How does a small helical protein grip a surface that is partly oily and partly charged? This site on RAD52 motif-containing protein 1, from jawed vertebrates, sets hydrophobic strands beside a polar loop and an acidic helix.

The target: MSLPDTEVLDFKTPMENHKTLFIWNILPNRSEEAVYDLVFKAFSALGLLYLVRVFRNAAGCQPGFYAVVKFYSGSDATRARDATHGRCLFQEVPLKVRICTKQHRGPSFQGQKLTLNSSKCQEVANYYLGFNGWSSHIITLQNISDMEDFDDDAQQMTTAQTKCIKYLCVMEIQFTKHMMCCRGVGLSEELVQDGTDPLNYVLKVGRAQKSATQKAMSDAFQKILLVVLGNGKVFVQRSSELEELDSIIEEELHTQLQVNSVSLSQSECENLSDFSFDTGTMEGIEK

The starting minibinder, 85 residues long: MSFLFKLLNDDDDDDNDKKILEILESLSGLRKYAKELAKLIKERKLREILIVFGKALIENPDDEEELMKEIAIVKEIFRIIFKSN

Folding the sequences together gives this model.
Amino acid sequence: MSLPDTEVLDFKTPMENHKTLFIWNILPNRSEEAVYDLVFKAFSALGLLYLVRVFRNAAGCQPGFYAVVKFYSGSDATRARDATHGRCLFQEVPLKVRICTKQHRGPSFQGQKLTLNSSKCQEVANYYLGFNGWSSHIITLQNISDMEDFDDDAQQMTTAQTKCIKYLCVMEIQFTKHMMCCRGVGLSEELVQDGTDPLNYVLKVGRAQKSATQKAMSDAFQKILLVVLGNGKVFVQRSSELEELDSIIEEELHTQLQVNSVSLSQSECENLSDFSFDTGTMEGIEK
Amino acid sequence: MSFLFKLLNDDDDDDNDKKILEILESLSGLRKYAKELAKLIKERKLREILIVFGKALIENPDDEEELMKEIAIVKEIFRIIFKSN
């Protein structure tokens, strides 16, 4: 049984130890920077990487390096270990590669995963869905500084010469092959001192707009799970962990199923009359 | 939707467990996993359910359209059970 495993990925920082490889027995015949590039090249070919770090061996140990490589996918990490352990790759002696197996209970934040920023979210989406498998557009991007002037007197009074530029972005992300979408909300602010010249003011407005847009994108992806099949296919699923997403998922899934059934059926009435009978004539089914 | 909602909410939990398993065993593409899915639905383990869906899709690549319909039924059962608590 060498079939690839199906895996569910989210758009959060991969904190799991089983996604991390420890690589050692790296010879000291190159600079740390060259070792980084070689490790990155060898392991990025095996899956999408979140992190590559290279370290010199401790004083008193044999000269050389070890490296830590973290994948977004645990399945990719396992396959990468299997493909690289005991192989010479970029040096004349075999590398040693191990999956990190220890589930530490000491770190205070081990149970909480941080969200990926918009750049990382786009990297993951491009890798698993393809560059054309998703798109985004801004629903609204509006200045909300005026709306909050009435409620922020306490913070504004600490620096009477400081103004706050605030933007709200609502972004929609569409998943082309999966016939679904989701929305995210981003809020930003920039502080502007009195006397700021008009060019710097415009630049801060641009930064606030960009920041709100990036936060909205990251927020939208937090509502998404990727179901990565071992055969190369990927499906998109809304996360039910955040809200009443089950009812939202149901409504969109039923719409997609009804649309697909209607497009295959020459008469929408056949599928709709089955559903219309469910509420009025389904008394016997209550059993 | 309302059909499954009425069917599953009219009985106690033990009768619902039997009804869920019978529904799952009627799904030709997911029948192999019916008992596992019934357990996972009761335990509210969405990610594990999604993994089972992936396994079934890999095993039946030519039946993807029909299998997605069966997956939708399982998702509806999960929604009903998840919301009832």
């Amino acid at each position: 049984m060498s079939l690839p495993d199906t895996e569910v990925l989210d758009f959060k920082t991969p904190m799991e130890n089983h996604k991390t490889l420890f690589i050692w027995n790296i010879l000291p015949n190159r600079s740390e920077e060259a070792v980084y590039d070689l490790v990155f090249k060898a392991f990025s070919a095996l899956g999408l990487l979140y992190l590559v770090r290279v370290f010199r061996n401790a004083a008193g140990c044999q000269p050389g390096f070890y490296a830590v490589v973290k994948f977004y996918s645990g399945s990719d990490a396992t396959r990468a270990r299997d493909a690289t352990h005991g192989r010479c790759l970029f040096q004349e002696v075999p590398l040693k590669v191990r999956i990190c197996t220890k589930q530490h209970r000491g770190p205070s934040f081990q149970g909480q995963k941080l969200t990926l920023n918009s750049s990382k979210c786009q990297e993951v989406a491009n890798y698993y869905l393809g560059f054309n498998g998703w798109s985004s557009h801004i629903i609204t991007l509006q200045n909300i500084s005026d709306m909050e002037d009435f409620d922020d007197d306490a913070q504004q009074m600490t620096t009477a010469q400081t103004k706050c530029i605030k933007y709200l972005c609502v972004m929609e992300i569409q998943f082309t092959k999966h016939m679904m979408c989701c929305r995210g909300v981003g809020l930003s602010e920039e502080l502007v001192q009195d006397g700021t010249d008009p060019l710097n003011y415009v630049l801060k407005v641009g930064r606030a707009q960009k920041s709100a847009t990036q936060k909205a994108m990251s927020d939208a992806f937090q509502k998404i799970l990727l179901v990565v099949l071992g055969n190369g296919k990927v499906f998109v699923q809304r996360s039910s962990e955040l809200e009443e997403l089950d009812s939202i998922i149901e409504e969109e899934l039923h719409t997609q199923l009804q649309v697909n059934s209607v497009s295959l059926s020459q008469s929408e009435c056949e599928n709709l009359s089955d559903f219309s009978f469910d509420t009025g004539t389904m008394e016997g089914i209550e059993k | 939707m309302s059909f499954l909602f009425k069917l599953l909410n009219d009985d106690d939990d033990d009768d619902n467990d039997k009804k869920i398993l019978e529904i799952l065993e009627s799904l030709s593409g997911l029948r192999k996993y019916a008992k596992e899915l019934a357990k996972l639905i009761k335990e509210r383990k969405l990610r594990e359910i999604l993994i089972v869906f992936g396994k079934a899709l890999i095993e039946n690549p030519d039946d993807e359209e029909e299998l997605m319909k069966e997956i939708a039924i399982v998702k509806e059962i999960f929604r009903i059970i998840f919301k009832s608590n």

Every structure and binding change here is computed, not measured. We mutate only the binder, comparing each mutant with the reference, the best design so far.

## Positions 72, 79 and 82

Take alanine 72 to glutamate, arginine 79 to valine and phenylalanine 82 to tyrosine. Only Arg79 has a steady partner, target Asp246. Is predicted binding increased, decreased or unchanged?

Essentially unchanged, so the reference stays. Val79 grazes target Glu243, while Tyr82 and binder Lys83 meet target Glu241 and Glu244 respectively, perhaps offsetting the lost contact.

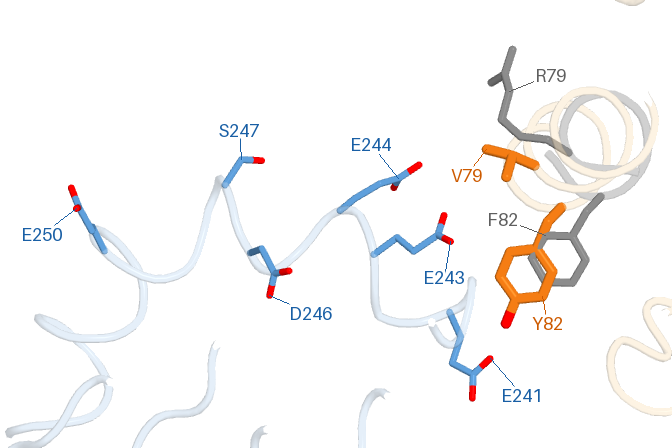
Arginine 79 to valine and phenylalanine 82 to tyrosine (old gray, new orange), near target Glu241, Glu243 and Asp246 (blue). In every panel, a dashed line is a polar contact in that particular model; the text follows the consensus of the predictions, so the two can differ.

## Positions 10 and 83

Binder Asp10 has no steady partner, and Lys83 brushes target Glu244. Do aspartate 10 to arginine and lysine 83 to arginine leave affinity intact?

Yes, predicted affinity holds, and we keep the reference. The pose shifts and Arg83 forms a salt bridge with Glu244, to no evident benefit.

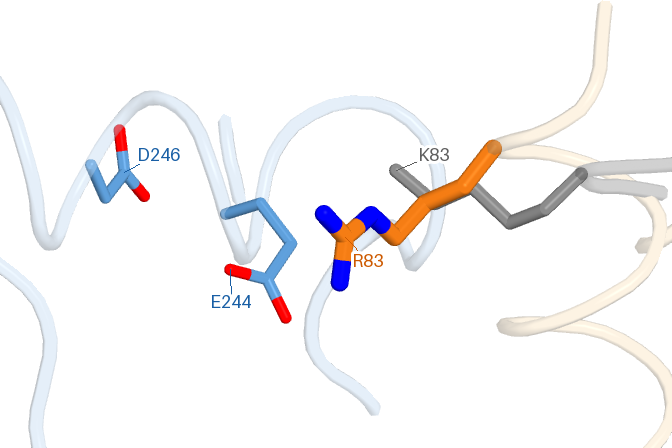
Lysine 83 to arginine, near target Glu244 and Asp246.

## Positions 3, 64 and 68

Try phenylalanine 3 to isoleucine, glutamate 64 to tyrosine and methionine 68 to glutamate. Phe3 makes no lasting contact, Glu64 pairs with target Lys233, and Met68 grazes target Phe235. Tighter or looser?

Looser, by prediction, and we discard it. The mutant cannot be placed reliably, though losing a salt bridge and putting charge beside an aromatic ring could both hurt.

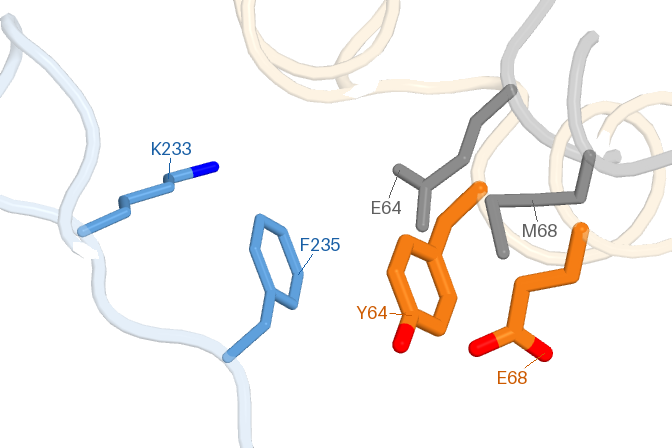
Glutamate 64 to tyrosine and methionine 68 to glutamate, near target Lys233 and Phe235.

## Positions 46 and 58

Binder Leu46 just reaches target Ser240, and Ile58 rests on target Leu229. What happens with leucine 46 to glutamate and isoleucine 58 to leucine?

Predicted binding improves greatly, and this becomes the reference. In a shifted pose, Glu46 hydrogen bonds to Ser240's backbone and side chain, while Leu58 meets target Leu3, Leu229 and Asn231. A carboxylate can accept hydrogen bonds where leucine cannot, but either mutation may contribute.

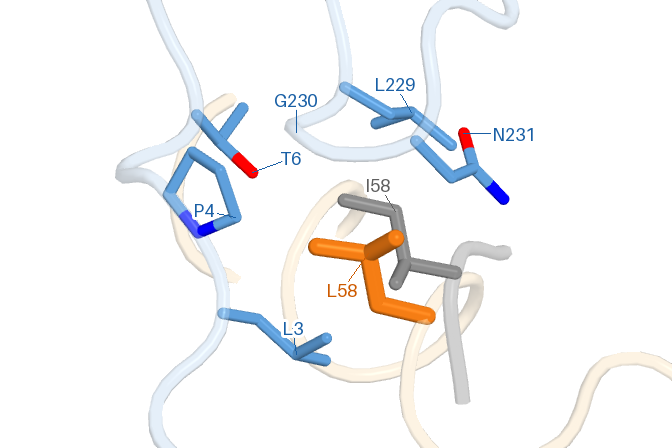
Isoleucine 58 to leucine, near target Leu3, Leu229 and Asn231.

## Positions 68, 76 and 82

Consider methionine 68 to leucine, glutamate 76 to tryptophan and phenylalanine 82 to asparagine. Met68 now leans on target Phe235 and Phe82 on target Glu241; Glu76 lacks a steady partner. Does binding rise, fall or hold?

It is predicted to fall, so the reference stands. The pose shifts, Leu68 keeps Phe235 and Trp76 finds target Leu253. Asn82 lets go of Glu241, one possible cause.

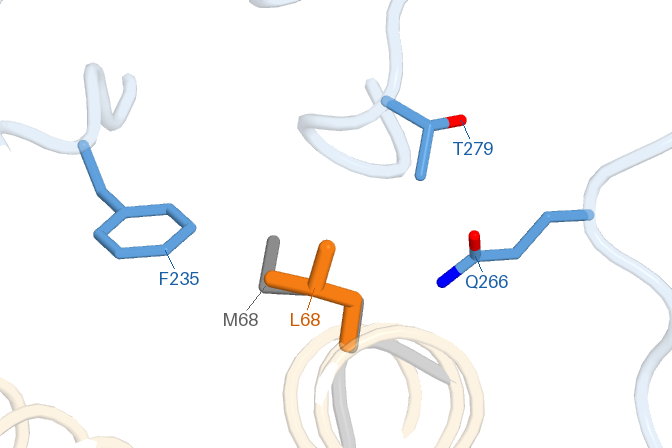
Methionine 68 to leucine near target Phe235, with the old binder laid onto the new pose.

## Positions 20, 75 and 83

Binder Lys75 hydrogen bonds to target Arg238's backbone; Ile20 and Lys83 have no stable contacts. Does affinity survive isoleucine 20 to alanine, lysine 75 to methionine and lysine 83 to arginine?

Predicted affinity actually increases, and all three carry forward. Met75 only skims target Gln237 and Ser240, and the other two remain unengaged. The gain may be indirect: binder Leu57 now contacts target Leu229, and binder Arg79 hydrogen bonds to Ser240.

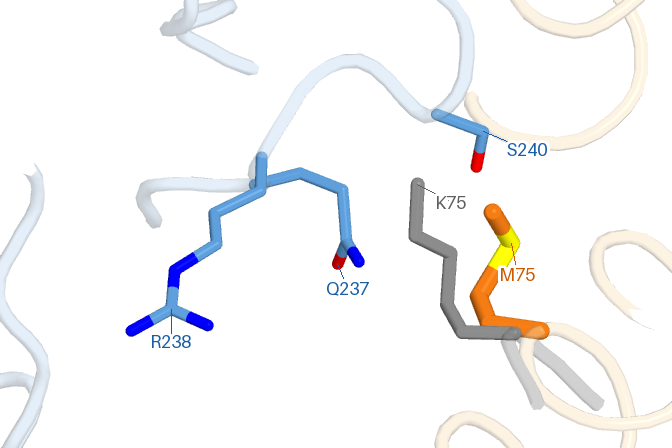
Lysine 75 to methionine, near target Gln237, Arg238 and Ser240.

## Positions 50, 51 and 75

Now try leucine 50 to asparagine, isoleucine 51 to serine and methionine 75 to asparagine. Leu50 nestles among target Val8, Leu225, Val227 and Gln237, Ile51 brushes target Thr6 and Val8, and Met75 has those light contacts. Tighter or looser?

Far looser in the prediction, so we drop it. No reliable pose emerges; polar side chains probably suit this oily patch poorly.

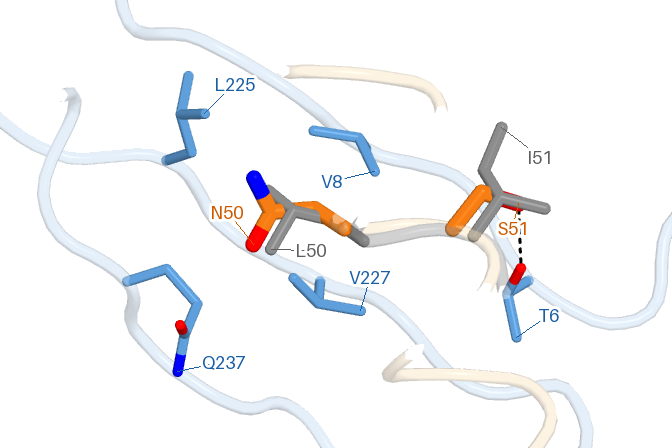
Leucine 50 to asparagine and isoleucine 51 to serine, near target Val8, Leu225 and Val227.

## Positions 57 and 78

Binder Leu57 lies against target Leu229 and Phe235, and Phe78 against target Ser240. What follows from leucine 57 to methionine and phenylalanine 78 to tyrosine?

Modelled binding improves, giving a new reference. Both positions keep their partners, while binder Phe53 settles onto Phe235 and binder Arg79 onto Ser240. Flexible methionine may let its neighbours fit better, though tyrosine's share is unknown.

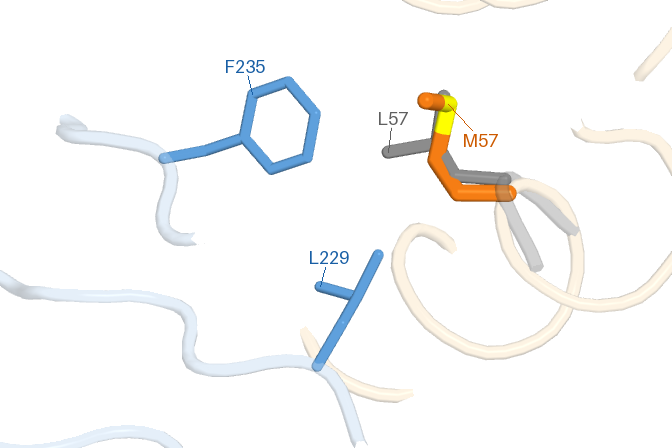
Leucine 57 to methionine, near target Leu229 and Phe235.

## Positions 46 and 58 again

Binder Glu46 hydrogen bonds to target Ser240, and Leu58 touches target Leu229 and Asn231. Do glutamate 46 to leucine and leucine 58 to isoleucine increase binding, decrease it or leave it unchanged?

Computed binding decreases sharply, and the reference remains. The position 46 hydrogen bonds and the Asn231 contact vanish, and binder Arg47, Phe53 and Glu64 lose packing. Together, Glu46 and Leu58 seem to seat the wider interface.

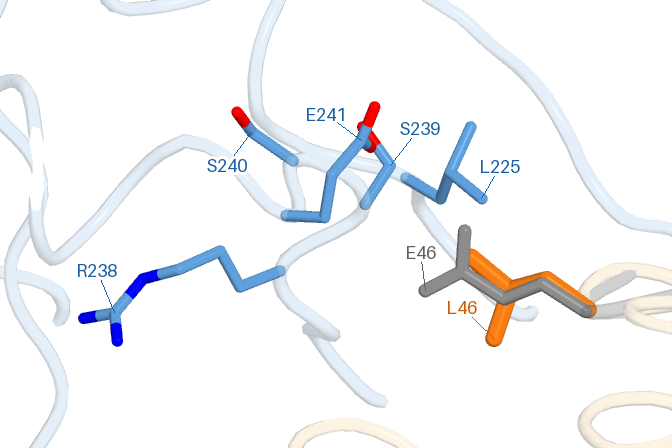
Glutamate 46 to leucine, near target Leu225, Ser239 and Ser240.

## Positions 58 and 83

Binder Leu58 covers target Leu229 and Asn231, while Arg83 grazes target Glu243 and Glu244. Is affinity intact after leucine 58 to glycine and arginine 83 to isoleucine?

No, predicted affinity drops steeply, and neither is kept. Gly58 scarcely reaches Leu229, Ile83 brushes Glu244, and binder Phe53 and Met68 come off target Phe235. Glycine, lacking a side chain and unsettling to helices, is the likelier cause.

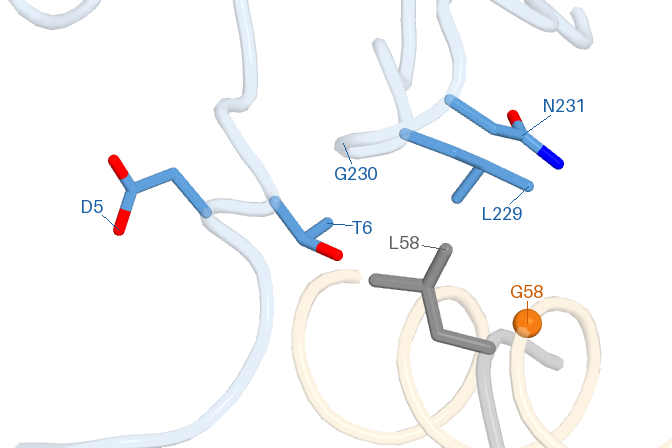
Leucine 58 to glycine, near target Leu229 and Asn231.

## Positions 46, 50 and 83

Take glutamate 46 to isoleucine, leucine 50 to alanine and arginine 83 to lysine. Glu46 holds target Ser240, Leu50 fills the oily patch, and Arg83 skims the acidic helix. Is this mutant tighter or looser?

Much looser, as modelled, so we set it aside. Ile46 keeps target Leu225 without the hydrogen bonds, Ala50 hardly reaches the patch, and Lys83 disengages. The first two losses plausibly add up.

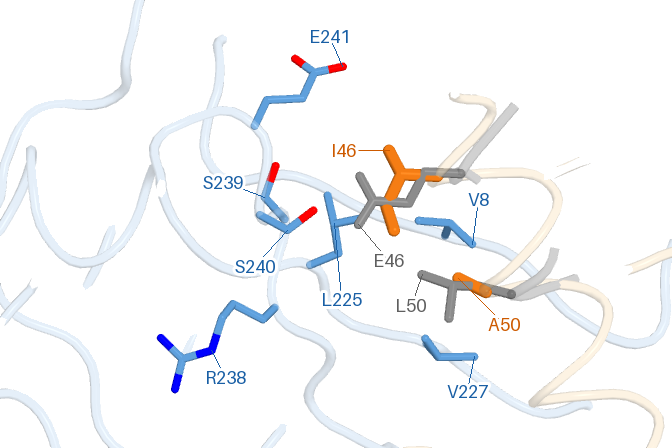
Glutamate 46 to isoleucine and leucine 50 to alanine, near target Val8, Leu225, Val227 and Ser240.

## Positions 51 and 54

Binder Ile51 lightly touches target Thr6 and Val8, as Gly54 does target Thr6 and Leu229. What happens with isoleucine 51 to leucine and glycine 54 to serine?

Predicted binding gets far weaker, and the reference stays. Without a trustworthy pose we can only guess: perhaps the helix sits too close to admit a side chain at 54.

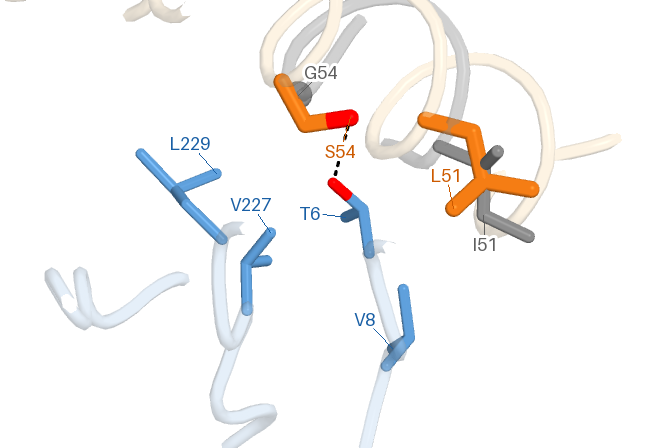
Isoleucine 51 to leucine and glycine 54 to serine, near target Thr6, Val8 and Leu229.

## Positions 64 and 79

Binder Glu64 forms a salt bridge with target Lys233; Arg79 forms one with target Glu243 and hydrogen bonds to target Ser240. With glutamate 64 to arginine and arginine 79 to phenylalanine, does binding rise, fall or hold?

It is predicted to fall a long way, so neither carries forward. Arg64 merely grazes target His178, Val234 and Phe235, and Phe79 finds no steady partner. Since an earlier mutant tolerates losing Arg79, the charge reversal beside Lys233 may matter more.

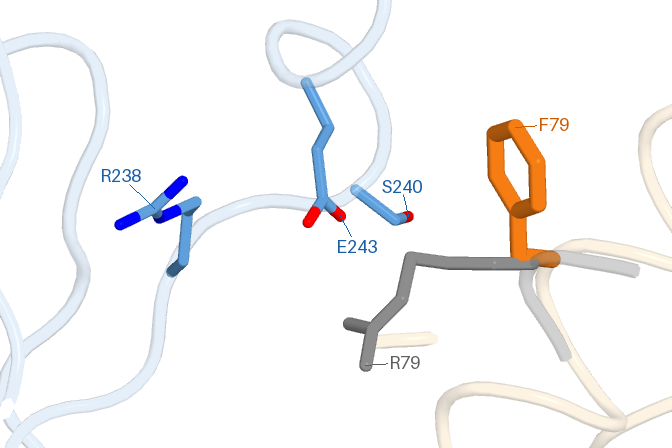
Arginine 79 to phenylalanine, near target Arg238, Ser240 and Glu243.

## Positions 55 and 78

Binder Lys55 brushes target Thr6, and Tyr78 rests on target Ser240. Do lysine 55 to threonine and tyrosine 78 to leucine leave affinity intact?

Yes, predicted affinity is about the same, and we retain the reference. Both contacts persist. Binder Glu46 loses its bond to Ser240's side chain, but binder Met75 gains a backbone hydrogen bond with that serine, possibly compensating.

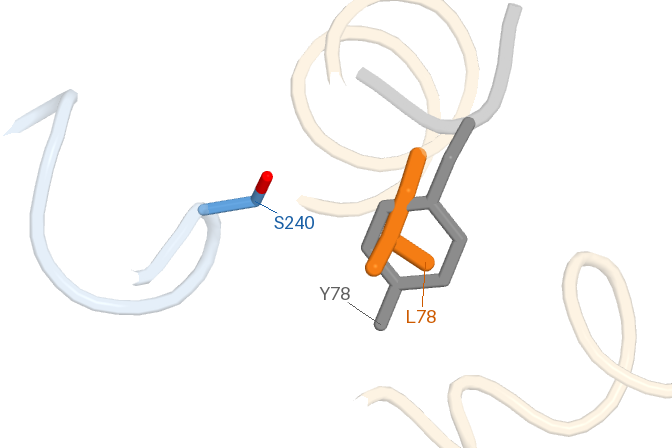
Tyrosine 78 to leucine, near target Ser240.

## What does this target want?

The best design, predicted to bind far better than the start, carries Ala20, Glu46, Met57, Leu58, Met75, Tyr78 and Arg83.

Its sequence: MSFLFKLLNDDDDDDNDKKALEILESLSGLRKYAKELAKLIKERKEREILIVFGKAMLENPDDEEELMKEIAIVMEIYRIIFRSN

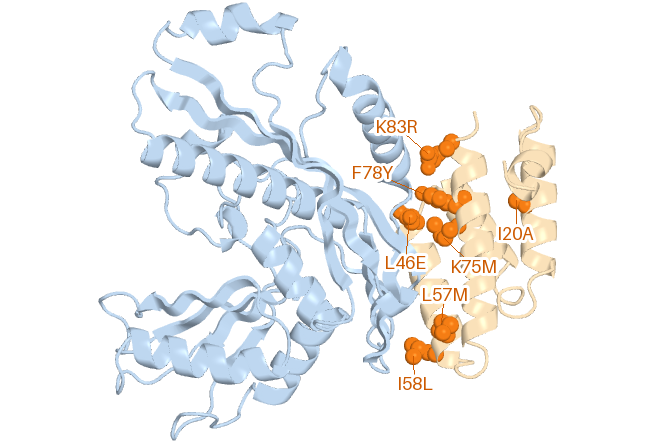
The final complex, target pale blue and binder pale orange, with side chains that differ from the start as orange spheres.

The predictions favor a hydrophobic centre on the binder: Leu50 on target Val8, Leu225 and Val227, Met57 and Leu58 on target Leu229, and Phe53 and Met68 on target Phe235. Around it they favor matched polar partners: Glu46 at target Ser240's backbone, Glu64 at target Lys233, Arg47 at target Asp10 and Arg79 at target Glu243. Binder positions 55 and 78 appear more forgiving.

They disfavor mutants with small or polar residues at 50, glycine at 58, leucine at 51 together with serine at 54, or either glutamate replaced. Because the mutations come in groups, each single-position lesson remains an inference.